Q: What is the target, and where does the binder sit?

A: It is a divalent cation tolerance protein from Actinomycetes. The site spans helices, strands and loops, mixing acidic side chains with aromatic ones.

Q: Here is the target: MTHVVVITTTATADAAADLGRAAVTRGLAACAQLVGPIRSIYRWEGAVQDDTEHQCWLKTTLEQVEPLTAFITEHHDYDVPEVIALPVVGGSPAYLDWVSAAVR

And the starting design, an 85-residue minibinder: DDEDEEDDDVPARRPGGGHGRVRTFRDAKRKMRRRLDLFPTREEGLAAAFRHLDYYGFSSPRQLRKAVRIADAYFAARDAARRRR

Here is the predicted structure of the unmutated complex.
Amino acid sequence: MTHVVVITTTATADAAADLGRAAVTRGLAACAQLVGPIRSIYRWEGAVQDDTEHQCWLKTTLEQVEPLTAFITEHHDYDVPEVIALPVVGGSPAYLDWVSAAVR
Amino acid sequence: DDEDEEDDDVPARRPGGGHGRVRTFRDAKRKMRRRLDLFPTREEGLAAAFRHLDYYGFSSPRQLRKAVRIADAYFAARDAARRRR
Repeated sequence: MTHVVVITTTATADAAADLGRAAVTRGLAACAQLVGPIRSIYRWEGAVQDDTEHQCWLKTTLEQVEPLTAFITEHHDYDVPEVIALPVVGGSPAYLDWVSAAVR
Repeated sequence: DDEDEEDDDVPARRPGGGHGRVRTFRDAKRKMRRRLDLFPTREEGLAAAFRHLDYYGFSSPRQLRKAVRIADAYFAARDAARRRR
């Protein structure tokens, strides 16, 4: 079983919380952890941006990555939202078993 | 809905250069409808919609009345769909 952290970035803390709560409620993730504020520095349309943003970190399984990404994209304020998946290469077995049991 | 069309091109106070953030009231209304789907009740959905509209600078009485109409229509349609099940 491959476990994954999916990260999405939003303009406000409330948006991150809304997405995270709904993802957990729908069984797309076991846990949503809200991270922020963060400072995002990136090039966009020819100019360097420097924004305050917020993240939602979602613990889930590889099987959920595709439906979770679709869900986040559909409900996200951004037209080009950050939604990325990072593999969990190890961890406490009881916690990872819990993640697997908590998702659809 | 004449009120709605009049405001559609009003720019957001915080238009994003990155990520394609909400740029106009038309965009805000479109994203608001998608946001309402996240909430089990009209009251929770509308509160969230007001916070998001306020973030982008859309807080005039006309704009808030439109937000209420959108939320009412969304939840009425959802309630009707549930009765047909």

How should I read the outcomes?

A: Every structure, and every gain, loss or lack of change, is calculated rather than measured. Swaps are always in the binder, and each candidate is compared with the current lead, initially the starting design.

Q: What do Lys31Tyr, Phe39Tyr and Arg51Ser do together?

A: They are predicted to be damaging. Lys31, in helix 2, forms a salt bridge with target Asp79, loop residue Phe39 rests against target Asp18, and Arg51, in helix 3, pairs with target Asp14. Losing positive charge may be the cost, but the candidate has no reliable pose to check.

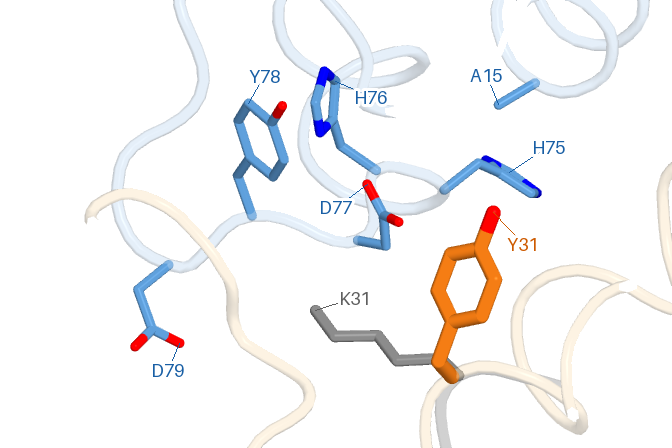
Lys31Tyr near target Asp77 and Asp79, with the old side chain gray, the new one orange and target residues blue. Only one of the repeated predictions is pictured each time, with dashes for its possible hydrogen bonds; a bond that most other predictions lack is treated as absent in the text.

Q: What about Arg21Ile with Phe39Leu?

A: This pair is predicted to be damaging. Loop residue Arg21 bridges to target Asp51 and Glu53 and hydrogen-bonds to target Tyr78, which isoleucine's side chain cannot do. The new pose is uncertain, and Leu39 may contribute.

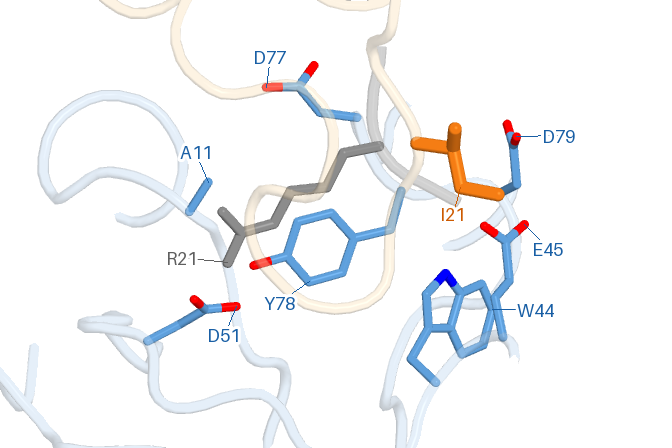
Arg21Ile with target Asp51 and Tyr78.

Q: And Lys31Glu alone?

A: The reversal is predicted to be damaging. Lys31 hydrogen-bonds to the backbone of target Asp77 as well as pairing with Asp79. No dependable pose emerges, but glutamate would plausibly be repelled by this acidic loop.

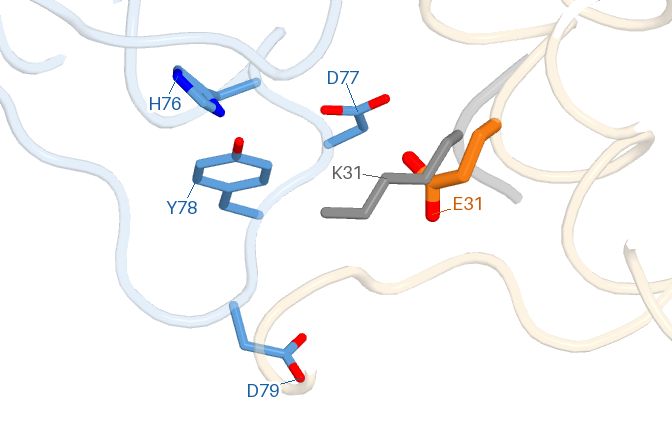
Lys31Glu beside target Asp77 and Asp79.

Q: How do Arg23Lys and Asp37Tyr fare?

A: They are predicted to be damaging. Loop residue Arg23 pairs with target Glu45, while Asp37, in helix 2, pairs with target Arg26 and hydrogen-bonds to His75. Lysine keeps its position's charge and tyrosine does not, making Tyr37 the likelier cause, though the pose is unresolved.

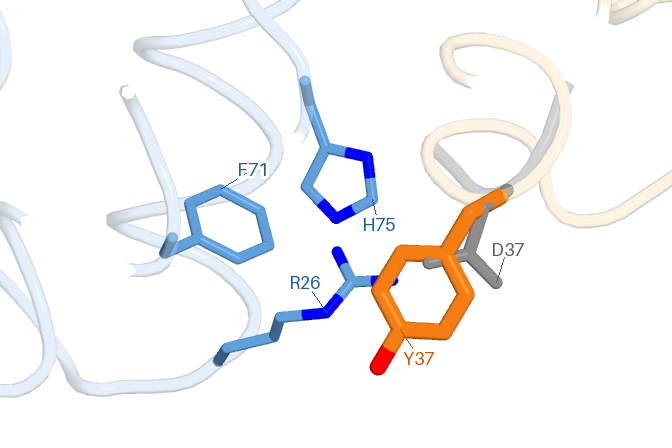
Asp37Tyr with target Arg26 and His75.

Q: What comes of His19Asn, Arg34Leu and Arg51Asn?

A: The trio is predicted to be damaging. Loop residue His19 lies against target Tyr42 and Tyr78, Arg34 in helix 2 grazes target Glu74, and Arg51 pairs with target Asp14. Less aromatic contact or less charge could matter, but no trustworthy pose distinguishes them.

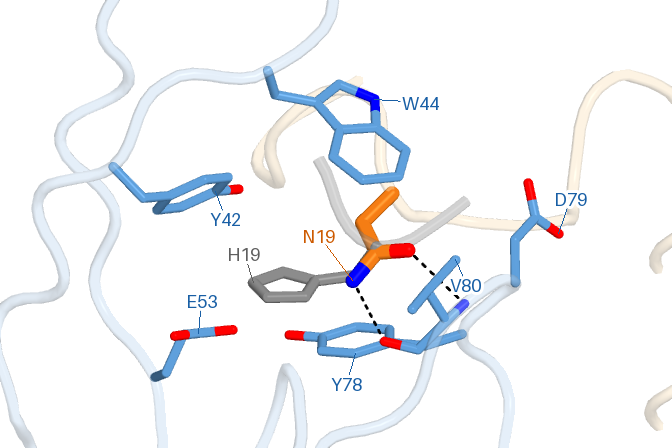
His19Asn near target Tyr42 and Tyr78.

Q: What about Arg30Tyr and Tyr56Arg?

A: Together they are predicted to be damaging. Arg30, in helix 2, only brushes target Asp79, as Tyr56, in helix 3, does target Ala11 and Asp77. Such faint contacts don't explain the result, and the new placement is uncertain.

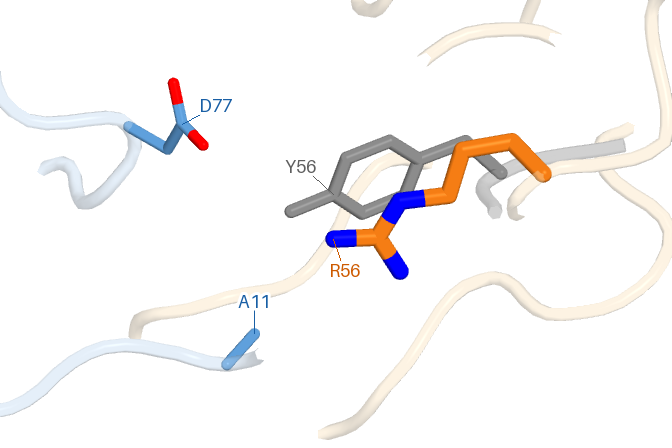
Tyr56Arg with target Ala11 and Asp77.

Q: And Lys31Ala with Arg51Phe?

A: This candidate is predicted to be severely damaging. Neither replacement can keep the salt bridges to target Asp79 and Asp14. There is no firm pose, but every replacement of Lys31 so far fits a need for positive charge there.

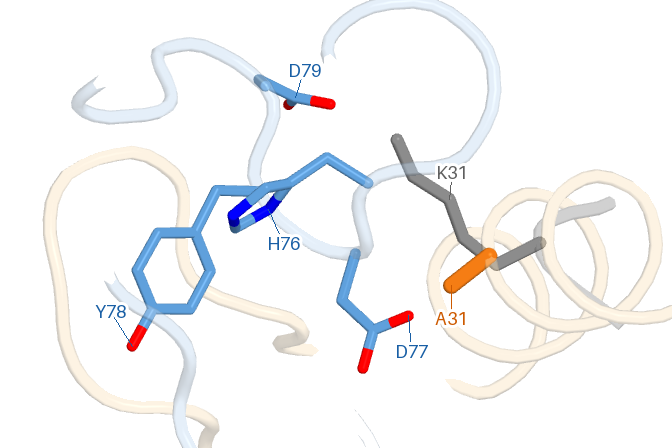
Lys31Ala beside target Asp77 and Asp79.

Q: How do Arg35Ser, Phe39Lys and Tyr56His do?

A: They are predicted to be damaging. Arg35, in helix 2, bridges to target Asp18 and Asp77, a reach serine lacks. Phe39's contact with target Asp18 and the marginal Tyr56 are altered too, and without a credible pose the causes stay entangled.

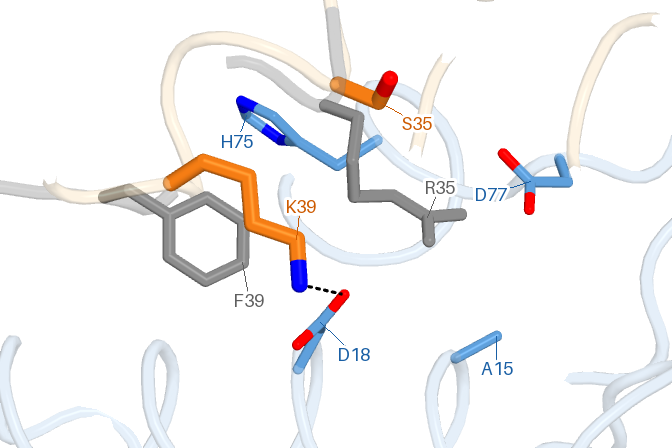
Arg35Ser and Phe39Lys near target Asp18 and Asp77.

Q: What of Arg23Gln, Arg30Met and Arg34Glu?

A: The set is predicted to be damaging, so the starting design remains the current lead. Arg23 pairs with target Glu45, while Arg30 and Arg34 skim target Asp79 and Glu74. The pose is unsettled, but a more negative binder probably suits these acids poorly.

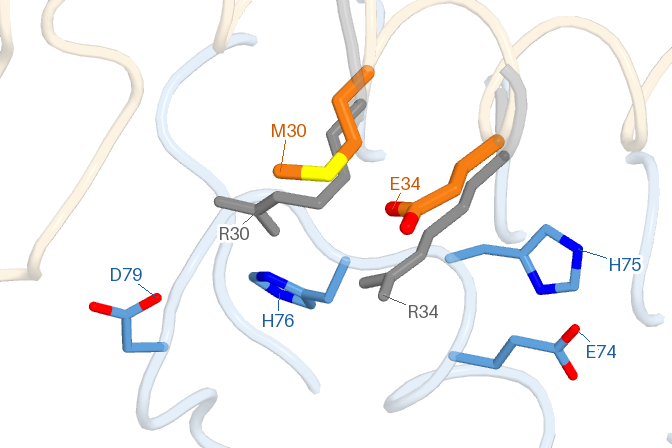
Arg34Glu and Arg30Met with target Glu74 and Asp79.

Q: What happens with Leu38Met and His52Arg?

A: They are predicted to be advantageous, and both enter the current lead. In helix 2, flexible Met38 keeps leucine's contacts with target Asp18, Ala22, Phe71 and His75 and also reaches Leu19. In helix 3, Arg52 turns a hydrogen bond with target Asp77 into a salt bridge and touches Ala15. Binder Tyr56 gains a hydrogen bond to target Asp77, while binder Arg35 loses its bridge to target Asp18. Either swap could be responsible.

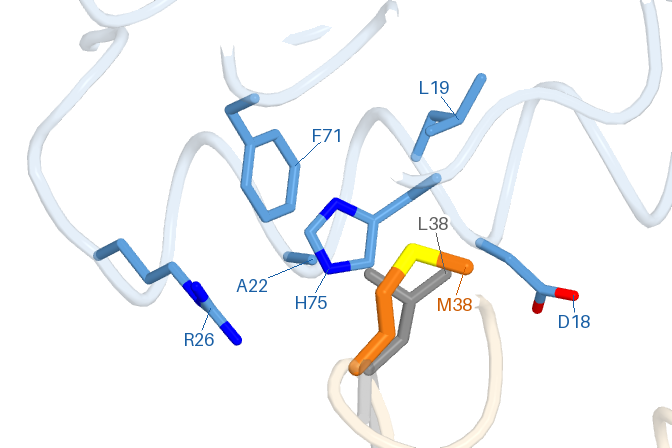
Leu38Met among target Leu19, Ala22, Phe71 and His75.

Q: And Val22Pro, in the loop?

A: It is predicted to be strongly advantageous and is carried forward. Like valine, proline scarcely meets target Asp77. However, binder His19 adds backbone bonding with target Asp79 and binder Arg35 settles against target His75, although binder Lys31 loses a bond to target His76's backbone. Proline restricts the chain, so it may hold the loop in a useful shape.

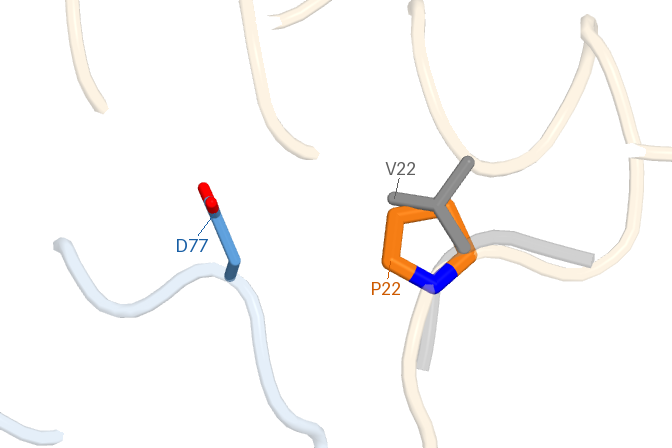
Val22Pro beside target Asp77.

Q: What does His19Lys do?

A: Here it is predicted to be severely damaging. Lysine still lies against target Tyr42 and Tyr78, but loses histidine's backbone hydrogen bonds with target Asp79 and Val80. Binder Gly20 also lets go of target Asp79, and binder Arg21 loses its bridges to target Asp51 and Glu53, suggesting a displaced loop.

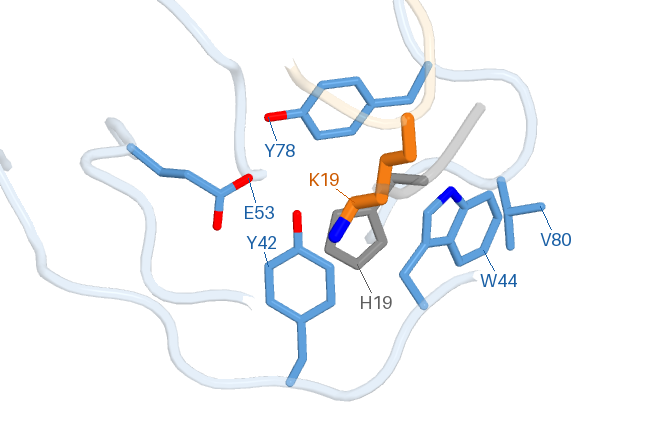
His19Lys with target Tyr42, Tyr78 and Val80.

Q: And His19Leu?

A: This swap is predicted to be damaging. Leucine retains the backbone bonds and tyrosine contacts and adds nonpolar contact with target Trp44 and Val80. The contacts don't explain the decline.

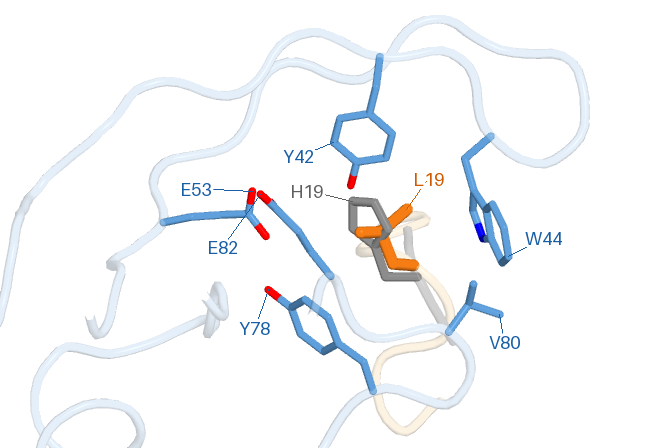
His19Leu among target Tyr42, Trp44, Tyr78 and Val80.

Q: What about His19Lys with Arg26Ala?

A: The combination is predicted to be severely damaging. Binder position 26, in helix 2, has no lasting target contact either way. Lys19 gains a bridge to target Glu53 but lacks the backbone bonds, and binder Arg21 loses its links to target Asp51, Glu53 and Tyr78. The loop again seems displaced.

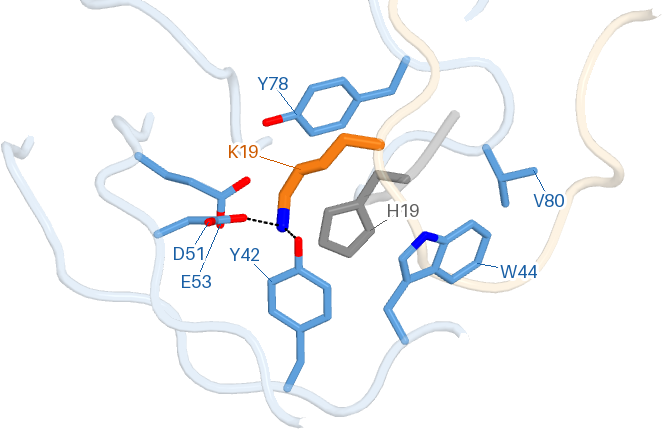
His19Lys near target Asp51, Glu53 and Tyr78.

Q: How do Gly20Lys and Arg21Lys fare?

A: They are predicted to be damaging. Lys20 takes over the bridges to target Asp51 and Glu53, leaving Lys21 just grazing target Asp77. Glycine's backbone bond with target Asp79 goes, as do binder His19's bond with target Val80 and binder Lys31's bridge to target Asp79. New hydrogen bonds from helix 2 apparently don't compensate.

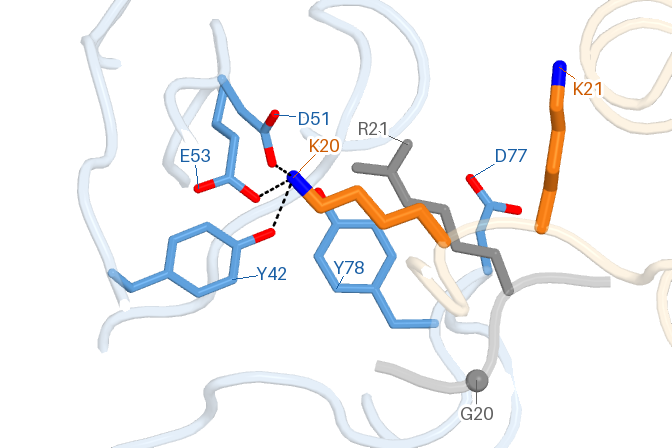
Gly20Lys and Arg21Lys near target Asp51 and Glu53, with the old binder laid onto the new pose.

Q: And His19Lys, Arg26Ala and Ala71Val together?

A: They are predicted to be advantageous, and all join the current lead. Lys19 now bridges to target Glu53 while keeping histidine's backbone bonds and tyrosine contacts, and binder Arg21 keeps its partners. Binder Asp37 and Tyr56 gain contact with target His75 and Asp77 respectively, though binder Asp27 nears the like-charged target Asp79. Only Ala71Val separates this from the His19Lys and Arg26Ala candidate, so it makes the difference in this background. Val71, in helix 4, has no persistent target contact and may act through the binder's fold.

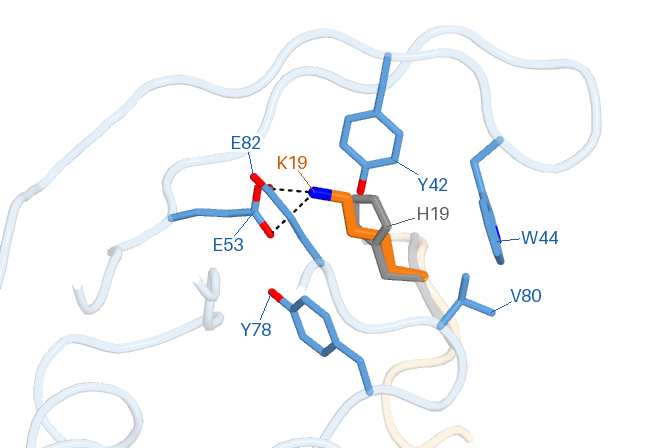
His19Lys with target Tyr42, Glu53, Tyr78 and Val80.

Q: What do Arg23Trp and Phe39Tyr do?

A: They are predicted to be severely damaging. Trp23 gives up the bridge to target Glu45 and rests against target Asp77, while Tyr39 adds a hydrogen bond to target Asp18. Binder Gly18 loses its bond to target Tyr42, and binder Lys19 loses backbone bonding with target Asp79. The bulky tryptophan may disturb the loop, though its effect isn't isolated.

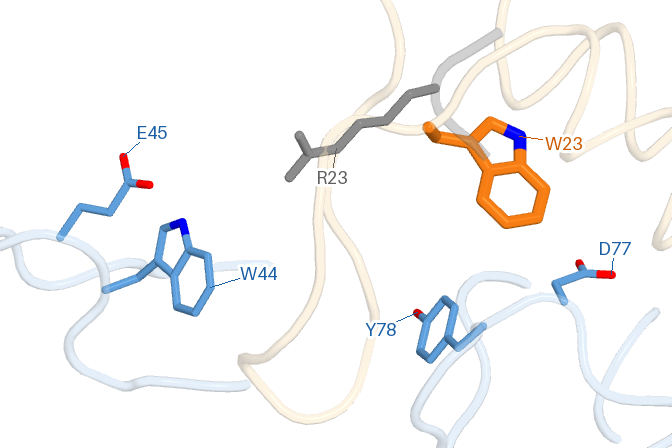
Arg23Trp near target Glu45 and Asp77.

Q: What about Arg23Gln, Phe39Lys and Tyr55Glu?

A: This set is predicted to be severely damaging. Gln23 loses target Glu45 and finds no stable partner. Lys39 pairs with target Asp18 but approaches the target's own Arg21. In helix 3, Glu55 hydrogen-bonds to target Thr12, but gives up tyrosine's contact with target Ala11 and sits near target Asp14. Repulsion and the lost bridge plausibly outweigh the gains.

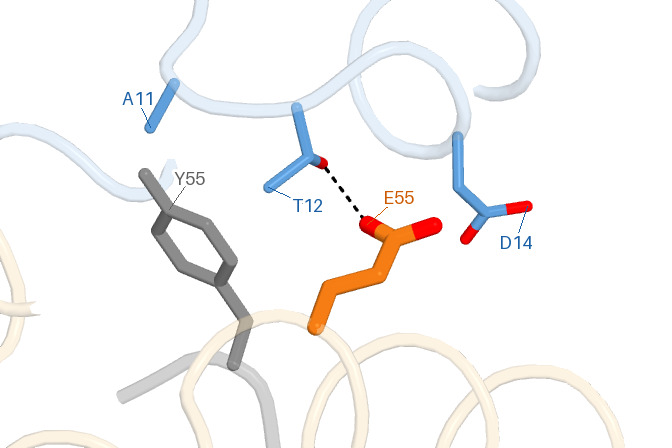
Tyr55Glu with target Ala11, Thr12 and Asp14.

Q: And Lys19Arg, Arg21Lys and Tyr55Ser?

A: They are predicted to be damaging. Arg19 reproduces lysine's contacts. Lys21 keeps target Asp51 but loses the bridge to Glu53 and the hydrogen bond to Tyr78, perhaps for want of arginine's broad, forked tip. Small Ser55 hardly reaches target Thr12, and binder Gly18's bond to target Tyr42 disappears.

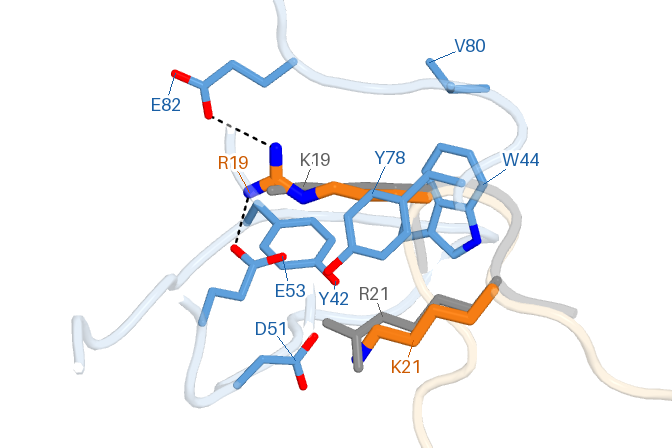
Lys19Arg and Arg21Lys near target Asp51, Glu53 and Tyr78.

Q: Which design is best overall?

A: It carries His19Lys, Val22Pro, Arg26Ala, Leu38Met, His52Arg and Ala71Val. It is predicted to be strongly advantageous over the start, with a confidently modelled interface.

Its sequence is: DDEDEEDDDVPARRPGGGKGRPRTFADAKRKMRRRLDMFPTREEGLAAAFRRLDYYGFSSPRQLRKAVRIVDAYFAARDAARRRR

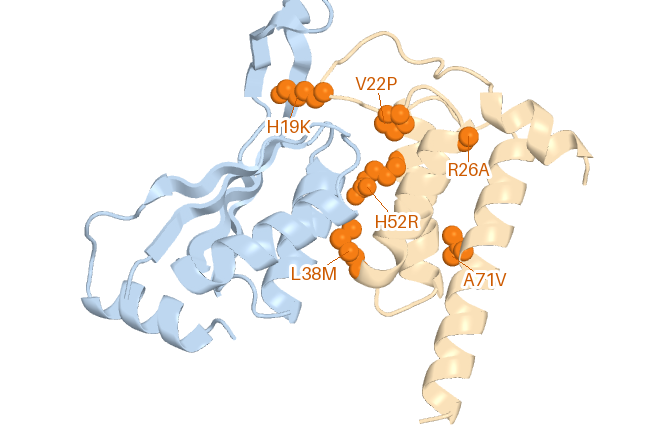
The whole final complex, with the target pale blue, the binder pale orange and side chains that differ from the start as orange spheres.

Q: What does this target want from a binder?

A: The predictions favor positive side chains facing its acids: binder Arg21 at target Asp51 and Glu53, Arg23 at Glu45, Lys31 at Asp79, Arg35 and Arg52 at Asp77, and Arg51 at Asp14 and Asp18. The exception is binder Asp37, which meets target Arg26. Methionine at binder position 38 fits the patch around target Leu19, Ala22 and Phe71, and binder Tyr55 covers target Ala11 and Thr12. Many of these preferences rest on combined swaps.

They also favor a loop whose backbone at binder positions 19 and 20 bonds to target Asp79 and Val80, with glycine at 20 and proline at 22. Lysine at 19 is favored only in the candidate that also has Val71. What they disfavor is removing the paired positive charges, placing acids beside the target's acids, or gaining a side-chain contact at the expense of the loop's backbone bonds.